# A nanobody against a Microbacteriaceae MmcQ/YjbR family DNA-binding protein

Target sequence: MDDGVVERFLEGLAGAGAGFPFGEGTRVWKVGGKVFALETERFGRPVVSVKALPENVVHVVAGVDGIAPGYHLNKKHWVTVDAGGIVEPGLVLELIEESHAIVVASLPRRLRLTLDGTATGSLNGDR

Starting nanobody (both chains are numbered sequentially): EVQLVESGGGVVQPGGSLRLSCAASGFTFIIYNGYWYRQAAGIERELIASIDIDGDTNYVDSVKGRFTISRDNSENTMYLQMNSLRAEDTGLYYCAALIEGRETHDLGIYWGQGTLVTVSS

Structure prediction before any mutation:
Amino acid sequence: MDDGVVERFLEGLAGAGAGFPFGEGTRVWKVGGKVFALETERFGRPVVSVKALPENVVHVVAGVDGIAPGYHLNKKHWVTVDAGGIVEPGLVLELIEESHAIVVASLPRRLRLTLDGTATGSLNGDR
Amino acid sequence: EVQLVESGGGVVQPGGSLRLSCAASGFTFIIYNGYWYRQAAGIERELIASIDIDGDTNYVDSVKGRFTISRDNSENTMYLQMNSLRAEDTGLYYCAALIEGRETHDLGIYWGQGTLVTVSS
């Protein structure tokens, strides 16, 4: 999958911001001050680590080639996903979106309300 | 809320040693990965050493063999032992960590305030 597709998707998530707090080798995505995705390279391949519900971690690691328990992360709550073509692109984006949703749900209400304002830039005329 | 508190910086002669400490406050947190950075005047902050939850370490070449990063998970503390210090090691030293809440499993990036190391003849 094109690396630009994943980055553009991440940039579009409400309140998402990125930086390189550990150097250029790892891009870290945060919402509300909490990490929801880490982009890096392993063995020459792009990977993204994301948070998932523990039941889903078990299911996707067992069922999907290219998904492993979170590299250097809590393996009950994080997975590392090949973003270089092994994992179906739609699934990669779905896992990223779910991680963002999990982390947003854990934020204080005031921060969630700020994100709702950010996310409400939809079409004029919504009722 | 977690805070990282550095200590151990100071003034030392070339060839000397210092031991930096970085302690995470709070009872509901786990340091997953720890890092030491340094920043010399006019230069961007540089990662110099890292350690993961399993104790695996990495170093930049300029400090390898002279600096040792370590951790004490029971105290939520990590250390940087700096031996054979040189003038070019002068700078602000920052610890950073990936820290996870024990119950929420929120993962955050935290930085200390920095501790100054001056190596001067």
């Amino acid at each position: 999958m094109d690396d630009g597709v994943v980055e553009r998707f991440l940039e579009g998530l409400a309140g998402a911001g990125a930086g390189f707090p550990f150097g250029e080798g790892t891009r870290v995505w945060k919402v509300g001050g909490k990490v929801f995705a880490l982009e890096t390279e392993r063995f020459g391949r792009p990977v993204v680590s994301v948070k998932a519900l523990p039941e889903n971690v078990v299911h996707v690691v067992a069922g999907v080639d290219g998904i492993a328990p979170g590299y250097h992360l809590n393996k009950k709550h994080w997975v590392t996903v090949d973003a270089g073509g092994i994992v179906e692109p739609g699934l990669v984006l779905e896992l990223i979106e779910e991680s963002h949703a999990i982390v947003v749900a854990s934020l204080p209400r005031r921060l969630r309300l700020t994100l709702d304002g950010t996310a409400t830039g939809s079409l004029n005329g919504d009722r | 809320e977690v805070q990282l508190v550095e200590s151990g910086g100071g003034v030392v002669q070339p060839g000397g040693s210092l031991r930096l400490s970085c302690a995470a406050s709070g009872f509901t947190f786990i340091i997953y990965n720890g890092y030491w950075y340094r920043q010399a005047a006019g230069i961007e902050r540089e990662l110099i050493a890292s350690i993961d939850i399993d104790g695996d370490t990495n170093y930049v070449d300029s400090v390898k063999g002279r600096f040792t990063i370590s951790r004490d998970n029971s105290e939520n503390t990590m250390y940087l032992q700096m031996n054979s210090l040189r003038a070019e090691d002068t700078g602000l030293y920052y610890c950073a960590a990936l820290i996870e809440g024990r119950e929420t499993h929120d993962l955050g990036i935290y930085w200390g305030q920095g501790t100054l190391v001056t190596v001067s003849s």

All structures and binding effects described here were computed rather than measured.

## CDR2 and the target's His72 loop

The first mutant changed the nanobody's Asp52 to Ser. The aspartate had rested against target His72 and hydrogen-bonded to it. The mutant was predicted to bind more tightly and became the parent, the design on which further changes were made. Ser52 kept both interactions, and nanobody Asp56 now also touched and hydrogen-bonded to His72. A smaller, neutral residue may have let this acidic loop settle around the histidine.

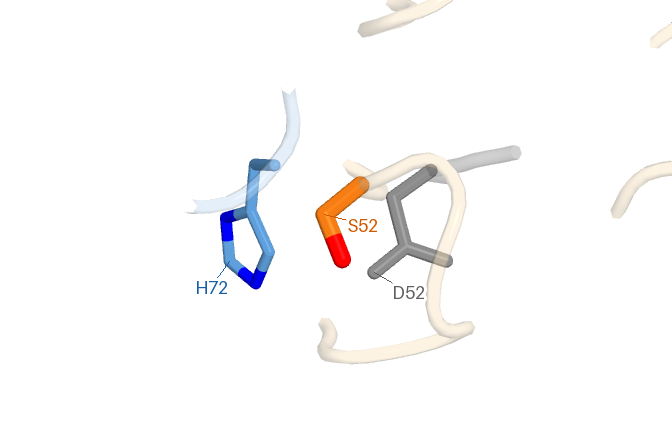
Asp52 to Ser beside target His72, with the old side chain gray, the new one orange and the target's residues blue. The close-ups each come from a single predicted structure, whose polar contacts are dashed; the description keeps to bonds found in a majority of the models.

## CDR3 near the target's Lys34

In CDR3, Asp106, which lay against target Lys34, was changed to Asn. Predicted binding was about the same, and the parent stayed. Asn106 kept that contact and hydrogen-bonded to target Lys51 and Ser106, while nanobody Thr104 came to rest on Ser106. The site apparently accepted a neutral amide as readily as an acid.

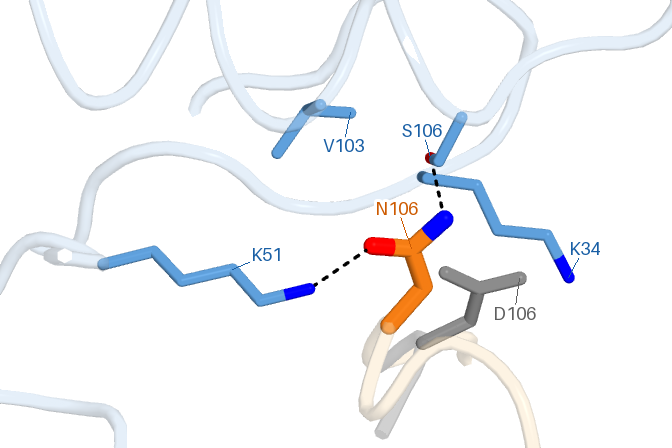
Asp106 to Asn among target Lys34, Lys51, Val103 and Ser106.

Nearby, Gly108 to Ser replaced a nanobody residue that only grazed target Val35. This made no appreciable difference to predicted binding and was not kept. The serine brushed target Gly33, Lys34 and Val35 without engaging them firmly, and nanobody Ile109 lost its contact with Val35.

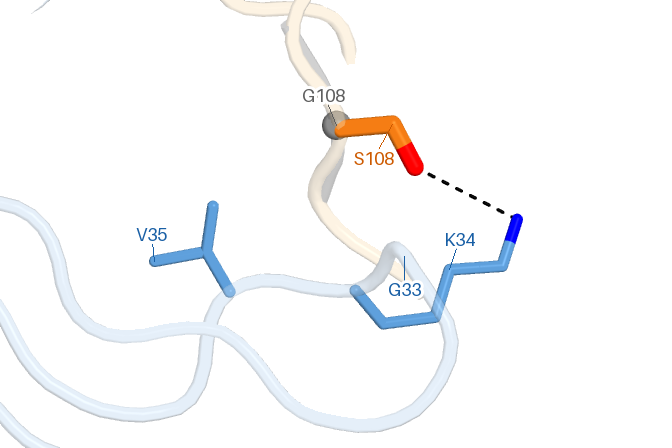
Gly108 to Ser beside target Gly33, Lys34 and Val35.

## CDR1 and the target's Leu73

Tyr32 to Ile replaced a CDR1 ring that leaned on target Leu73 and Asn74. Tighter binding was predicted, and this mutant became the parent. Ile32 retained only the Leu73 contact, but nanobody Ile53 now also met that leucine, and nanobody Asn33 and Asp54 hydrogen-bonded to the backbone of target His72. The more compact side chain probably let CDR1 and CDR2 approach the target loop more closely.

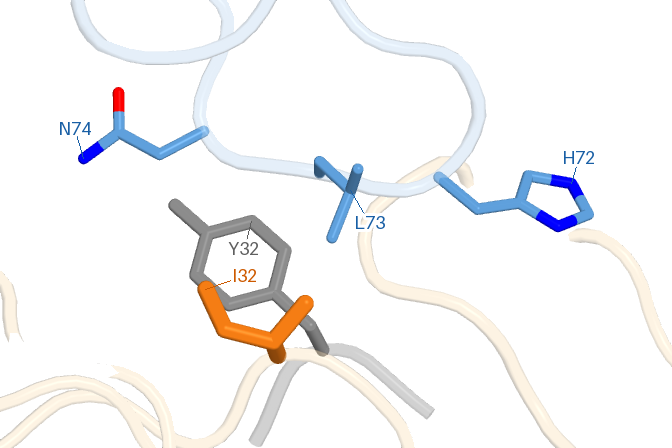
Tyr32 to Ile beside target His72, Leu73 and Asn74.

## CDR3 and CDR2 along the target's strands and loops

One mutant combined Asn58 to Lys, Asp106 to Asn and Gly108 to Ser. Asn58 had no lasting contact with the target, Asp106 lay against target Lys34, and Gly108 skimmed target Gly33. It was predicted to bind about as tightly as the parent and was set aside. Lys58 found no partner, Asn106 hydrogen-bonded to target Lys51 and Ser106, and Ser108 to target Lys34. Nanobody Ile109 again left target Val35, possibly offsetting these gains.

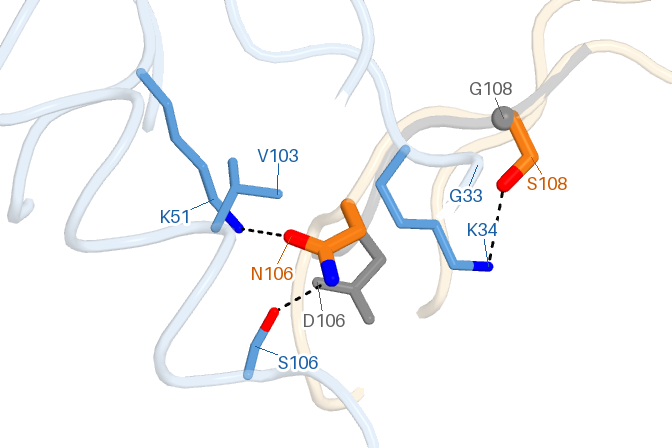
Asp106 to Asn and Gly108 to Ser near target Gly33, Lys34, Lys51 and Ser106.

Asp106 to Asn was then tried alone in the Ile32 parent, where the aspartate still touched target Lys34. The prediction was essentially unchanged, so Asp106 remained. The hydrogen bonds to target Lys51 and Ser106 reappeared, as did nanobody Thr104's contact with Ser106, suggesting that these interactions added little by themselves.

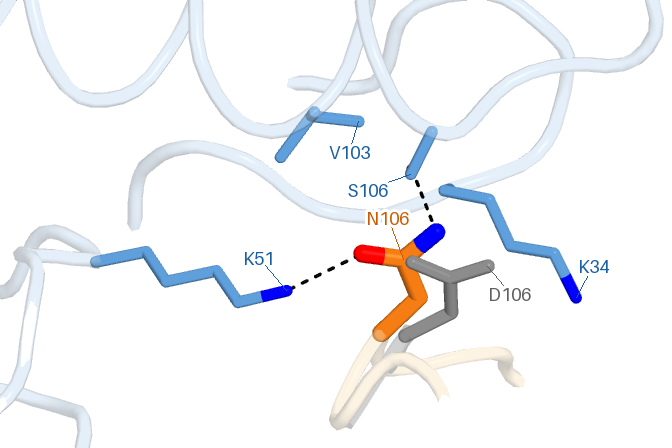
Asp106 to Asn with target Lys34, Lys51, Val103 and Ser106.

Leu98 to Phe, His105 to Glu and Asp106 to Tyr were made together in CDR3. Leu98 had touched target Phe22, and Asp106 target Lys34. His105 had rested on and hydrogen-bonded to target His77, while its backbone bonded to target Lys51. This mutant was predicted to bind far more weakly and was dropped. It could not be placed reliably on the target, so its contacts were unknown. The aromatic rings may have crowded the interface, but no single change could be blamed.

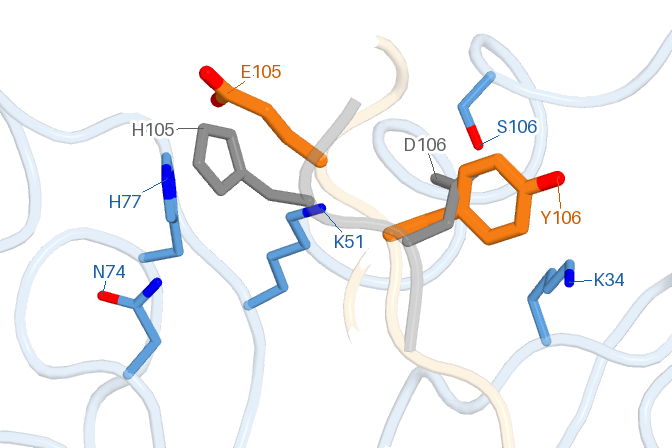
His105 to Glu and Asp106 to Tyr near target Lys34, Lys51, His77 and Ser106.

Next came Asp54 to Tyr, Asp56 to Thr and Leu107 to Glu. Both CDR2 aspartates had touched and hydrogen-bonded to target His72, and Asp54 formed a salt bridge with target Lys75. Leu107 had nestled against target Val35 and Trp78, pairing its backbone with that of Val35. Much weaker binding was predicted, and the parent was retained. No dependable binding arrangement emerged. Removing the salt bridge and putting a charge into a hydrophobic site were both plausible causes.

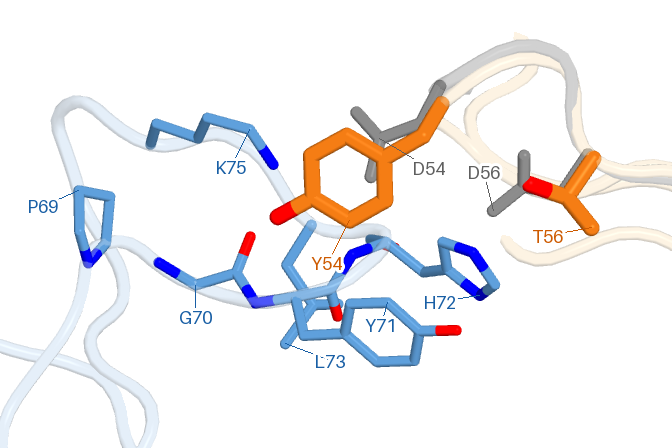
Asp54 to Tyr and Asp56 to Thr, laid onto the parent's pose, near target Tyr71, His72, Leu73 and Lys75.

## Around the target's Phe22, Asn74 and Lys34

Ile32 to Leu, Leu98 to Trp and Asp106 to Asn altered residues that touched target Leu73, Phe22 and Lys34, respectively. The combination was predicted to bind far more weakly and was discarded. Trp98 reached target Phe22, Val28, Val35 and Leu38, and Asn106 made its usual hydrogen bonds. However, Leu32 only grazed target Asn74, framework Tyr37 lost its hydrogen bond to the backbone of target Pro21, and nanobody Asp56 no longer rested on target His72. Since Asn106 alone had been neutral, suspicion fell on the bulk of Trp98, the shape of Leu32, or both.

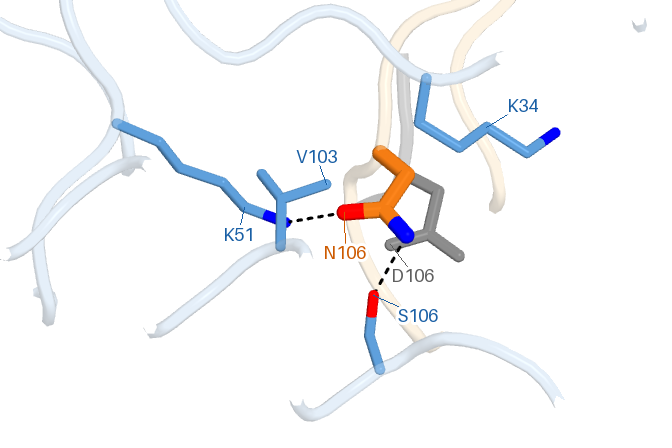
Asp106 to Asn in this mutant, with target Lys34, Lys51, Val103 and Ser106.

Another mutant carried Tyr35 to Ile, Ile53 to Val and His105 to Val. Tyr35 had contacted target Phe22, Ile53 target His72 and Leu73, and His105 target Lys51 and His77. It was predicted to bind more weakly and was not kept. Ile35 still met Phe22, but Val53 lost Leu73. Val105 touched target Asn74 and His77, its backbone bonding to target Trp78 instead of Lys51. Nanobody Asn33 gained contact with Phe22, and Asp54 with target Tyr71, while nanobody Asn33, Tyr37 and Ser52 lost hydrogen bonds. The smaller side chains may together have shifted the fit.

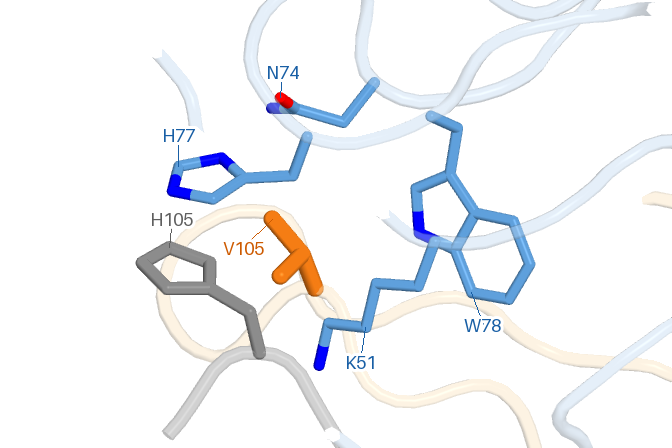
His105 to Val among target Lys51, Asn74, His77 and Trp78.

Glu100 to Tyr changed a CDR3 residue that lay against target Asn74 and hydrogen-bonded to it. Predicted binding weakened greatly, so Glu100 stayed. The mutant had no trustworthy placement on the target. A rigid ring was perhaps a poor substitute for the flexible carboxylate side chain.

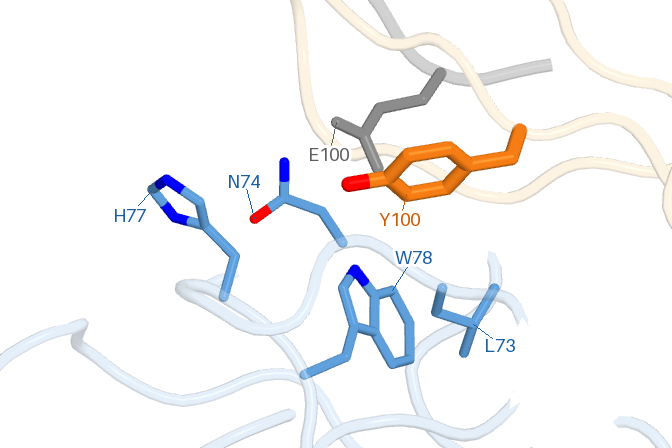
Glu100 to Tyr near target Leu73, Asn74, His77 and Trp78.

Thr28 to Ser was combined with Asp106 to Asn and Gly108 to Ser. Thr28, in CDR1, had no persistent target contact, Asp106 touched target Lys34, and Gly108 lightly brushed target Gly33. This mutant was predicted to bind more tightly and became the parent. Asn106 hydrogen-bonded to target Lys51 and Ser106, and Ser108 to target Lys34. Nanobody Thr104 gained contact with target Ser106, and Ile109 lost target Val35. Ser28 did not engage the target, and the same CDR3 pair had given no gain alongside Lys58, so the contacts did not explain the improvement.

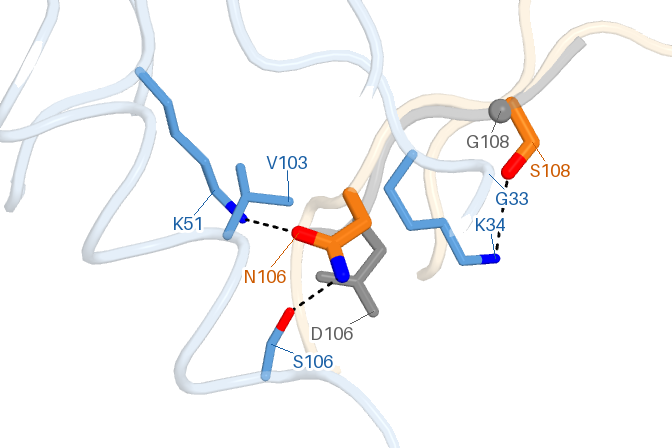
Asp106 to Asn and Gly108 to Ser beside target Gly33, Lys34, Lys51 and Ser106.

Glu100 to Gly removed the side chain that touched and hydrogen-bonded to target Asn74. Weaker binding was predicted, and the change was rejected. Gly100 made no stable contact. In the nanobody, the backbone of His105 switched from target Lys51 to Trp78, Thr104 left target Ser106, and Asn106 left target Lys34, although Tyr37 gained a hydrogen bond to the backbone of target Phe22. The glutamate may therefore also have helped hold CDR3 in shape.

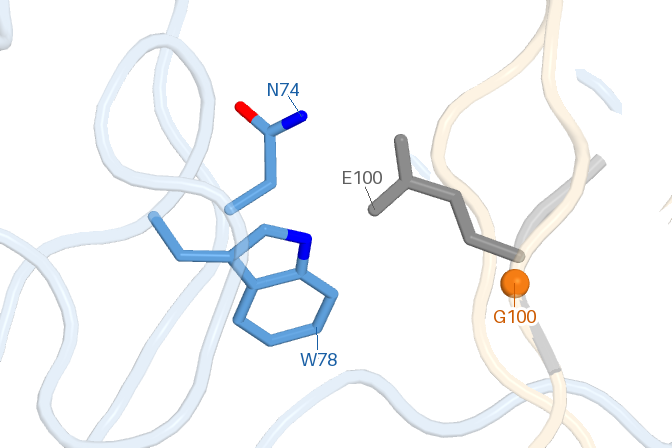
Glu100 to Gly beside target Asn74 and Trp78.

## The hydrophobic patch and its polar rim

Asp56 to His, His105 to Leu and Leu107 to Lys were tried together. Asp56 had hydrogen-bonded to target His72, His105 to target Lys51 and His77, and Leu107 had sat against target Val35 and Trp78. The mutant was predicted to bind much more weakly and went no further. Its position on the target was too uncertain to assign contacts. A charge at 107 was again a possible cause, though the other changes could have contributed.

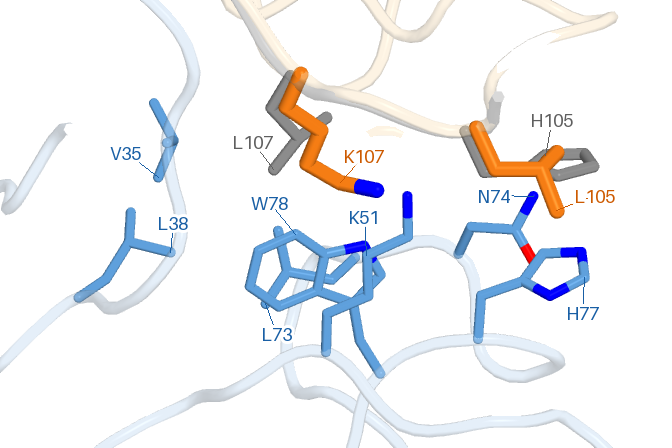
Leu107 to Lys and His105 to Leu near target Val35, Lys51, His77 and Trp78.

Tyr35 to Trp enlarged a nanobody ring that rested on target Phe22. The prediction was for weaker binding, and tyrosine was retained. Trp35 still touched Phe22 and no other contacts changed, leaving the loss unexplained.

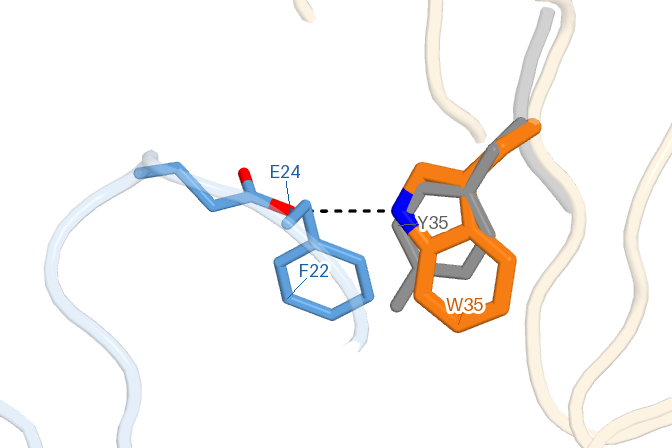
Tyr35 to Trp beside target Phe22 and Glu24.

Leu98 to Met, His105 to Asp and Leu107 to Met were combined in CDR3. Leu98 had contacted target Phe22, His105 target Lys51 and His77, and Leu107 target Val35 and Trp78. Predicted binding stayed roughly level, and the parent was kept. Both methionines preserved the leucines' contacts, and Met107 also reached target Leu73. Asp105 kept the backbone bond to Lys51 and touched His77 without hydrogen-bonding to it. Nanobody Ser108 traded target Lys34 for the Gly33 backbone, and Thr104 left target Ser106. Flexible hydrophobic side chains seemed to be adequate substitutes for the leucines.

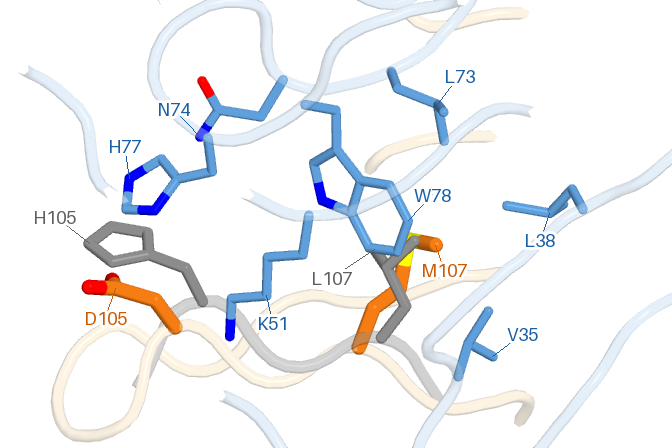
Leu107 to Met and His105 to Asp near target Val35, Lys51, Leu73, His77 and Trp78.

Glu100 to Arg reversed the charge of the nanobody residue hydrogen-bonded to target Asn74. This mutant was predicted to bind far more weakly and was not adopted. No reliable complex was obtained. The longer, positive side chain may have crowded the site or been repelled by nearby target Lys51.

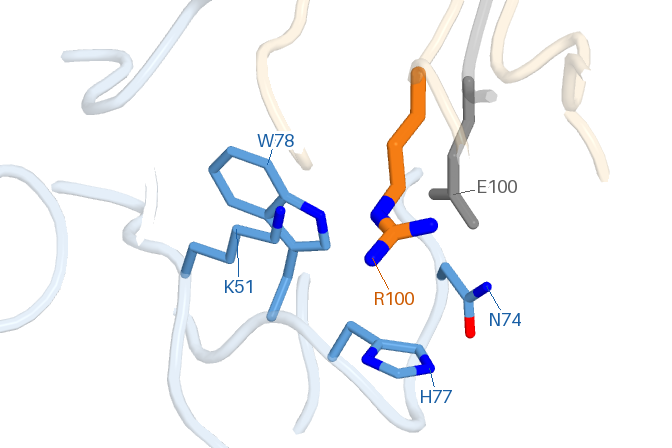
Glu100 to Arg, laid onto the parent's pose, near target Lys51, Asn74, His77 and Trp78.

## The whole interface

The best design carried Thr28 to Ser, Tyr32 to Ile, Asp52 to Ser, Asp106 to Asn and Gly108 to Ser. It was predicted to bind far more tightly than the starting nanobody, with a confidently modelled interface.

Final nanobody: EVQLVESGGGVVQPGGSLRLSCAASGFSFIIINGYWYRQAAGIERELIASISIDGDTNYVDSVKGRFTISRDNSENTMYLQMNSLRAEDTGLYYCAALIEGRETHNLSIYWGQGTLVTVSS

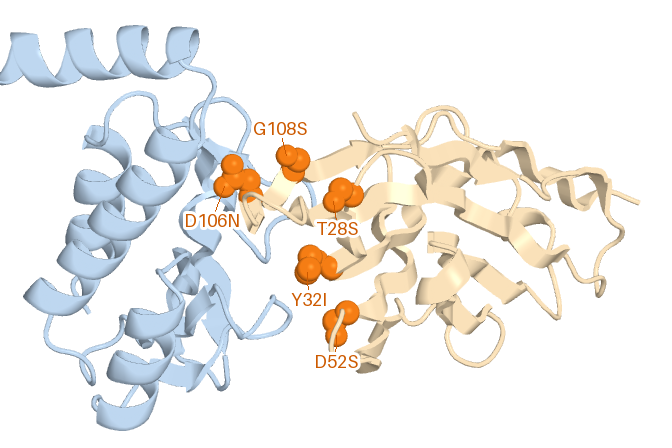
The final complex, with the target pale blue, the nanobody pale orange and the side chains that differ from the start as orange spheres.

At the target loop from His72 to Lys75, the predictions favored compact side chains: hydrophobic Ile32 against target Leu73 and small, polar Ser52 against target His72, each helpful as a single change. Nanobody Asn33, Ile53, Asp54 and Asp56 completed this grip, with Asp54 pairing with target Lys75. Glu100, facing target Asn74, was preferred to Tyr, Gly and Arg.

Nanobody Tyr35, Leu98 and Ile109 covered target Phe22, Tyr37 bonded to the backbone of target Pro21, and Leu107 lay against target Val35 and Trp78. The predictions favored Tyr over Trp at 35, and leucine or a similarly sized hydrophobic residue at 98 and 107. Near target Lys34, Lys51 and His77, they accommodated polar residues at nanobody positions 105, 106 and 108, although neither Asn106 nor Ser108 helped alone.

The predictions argued most directly against replacing Glu100. Aromatic residues at 98, charges at 107, hydrophobic residues at 105 and loss of Asp54 or Asp56 also looked worth avoiding, but that evidence came only from mutants with several changes.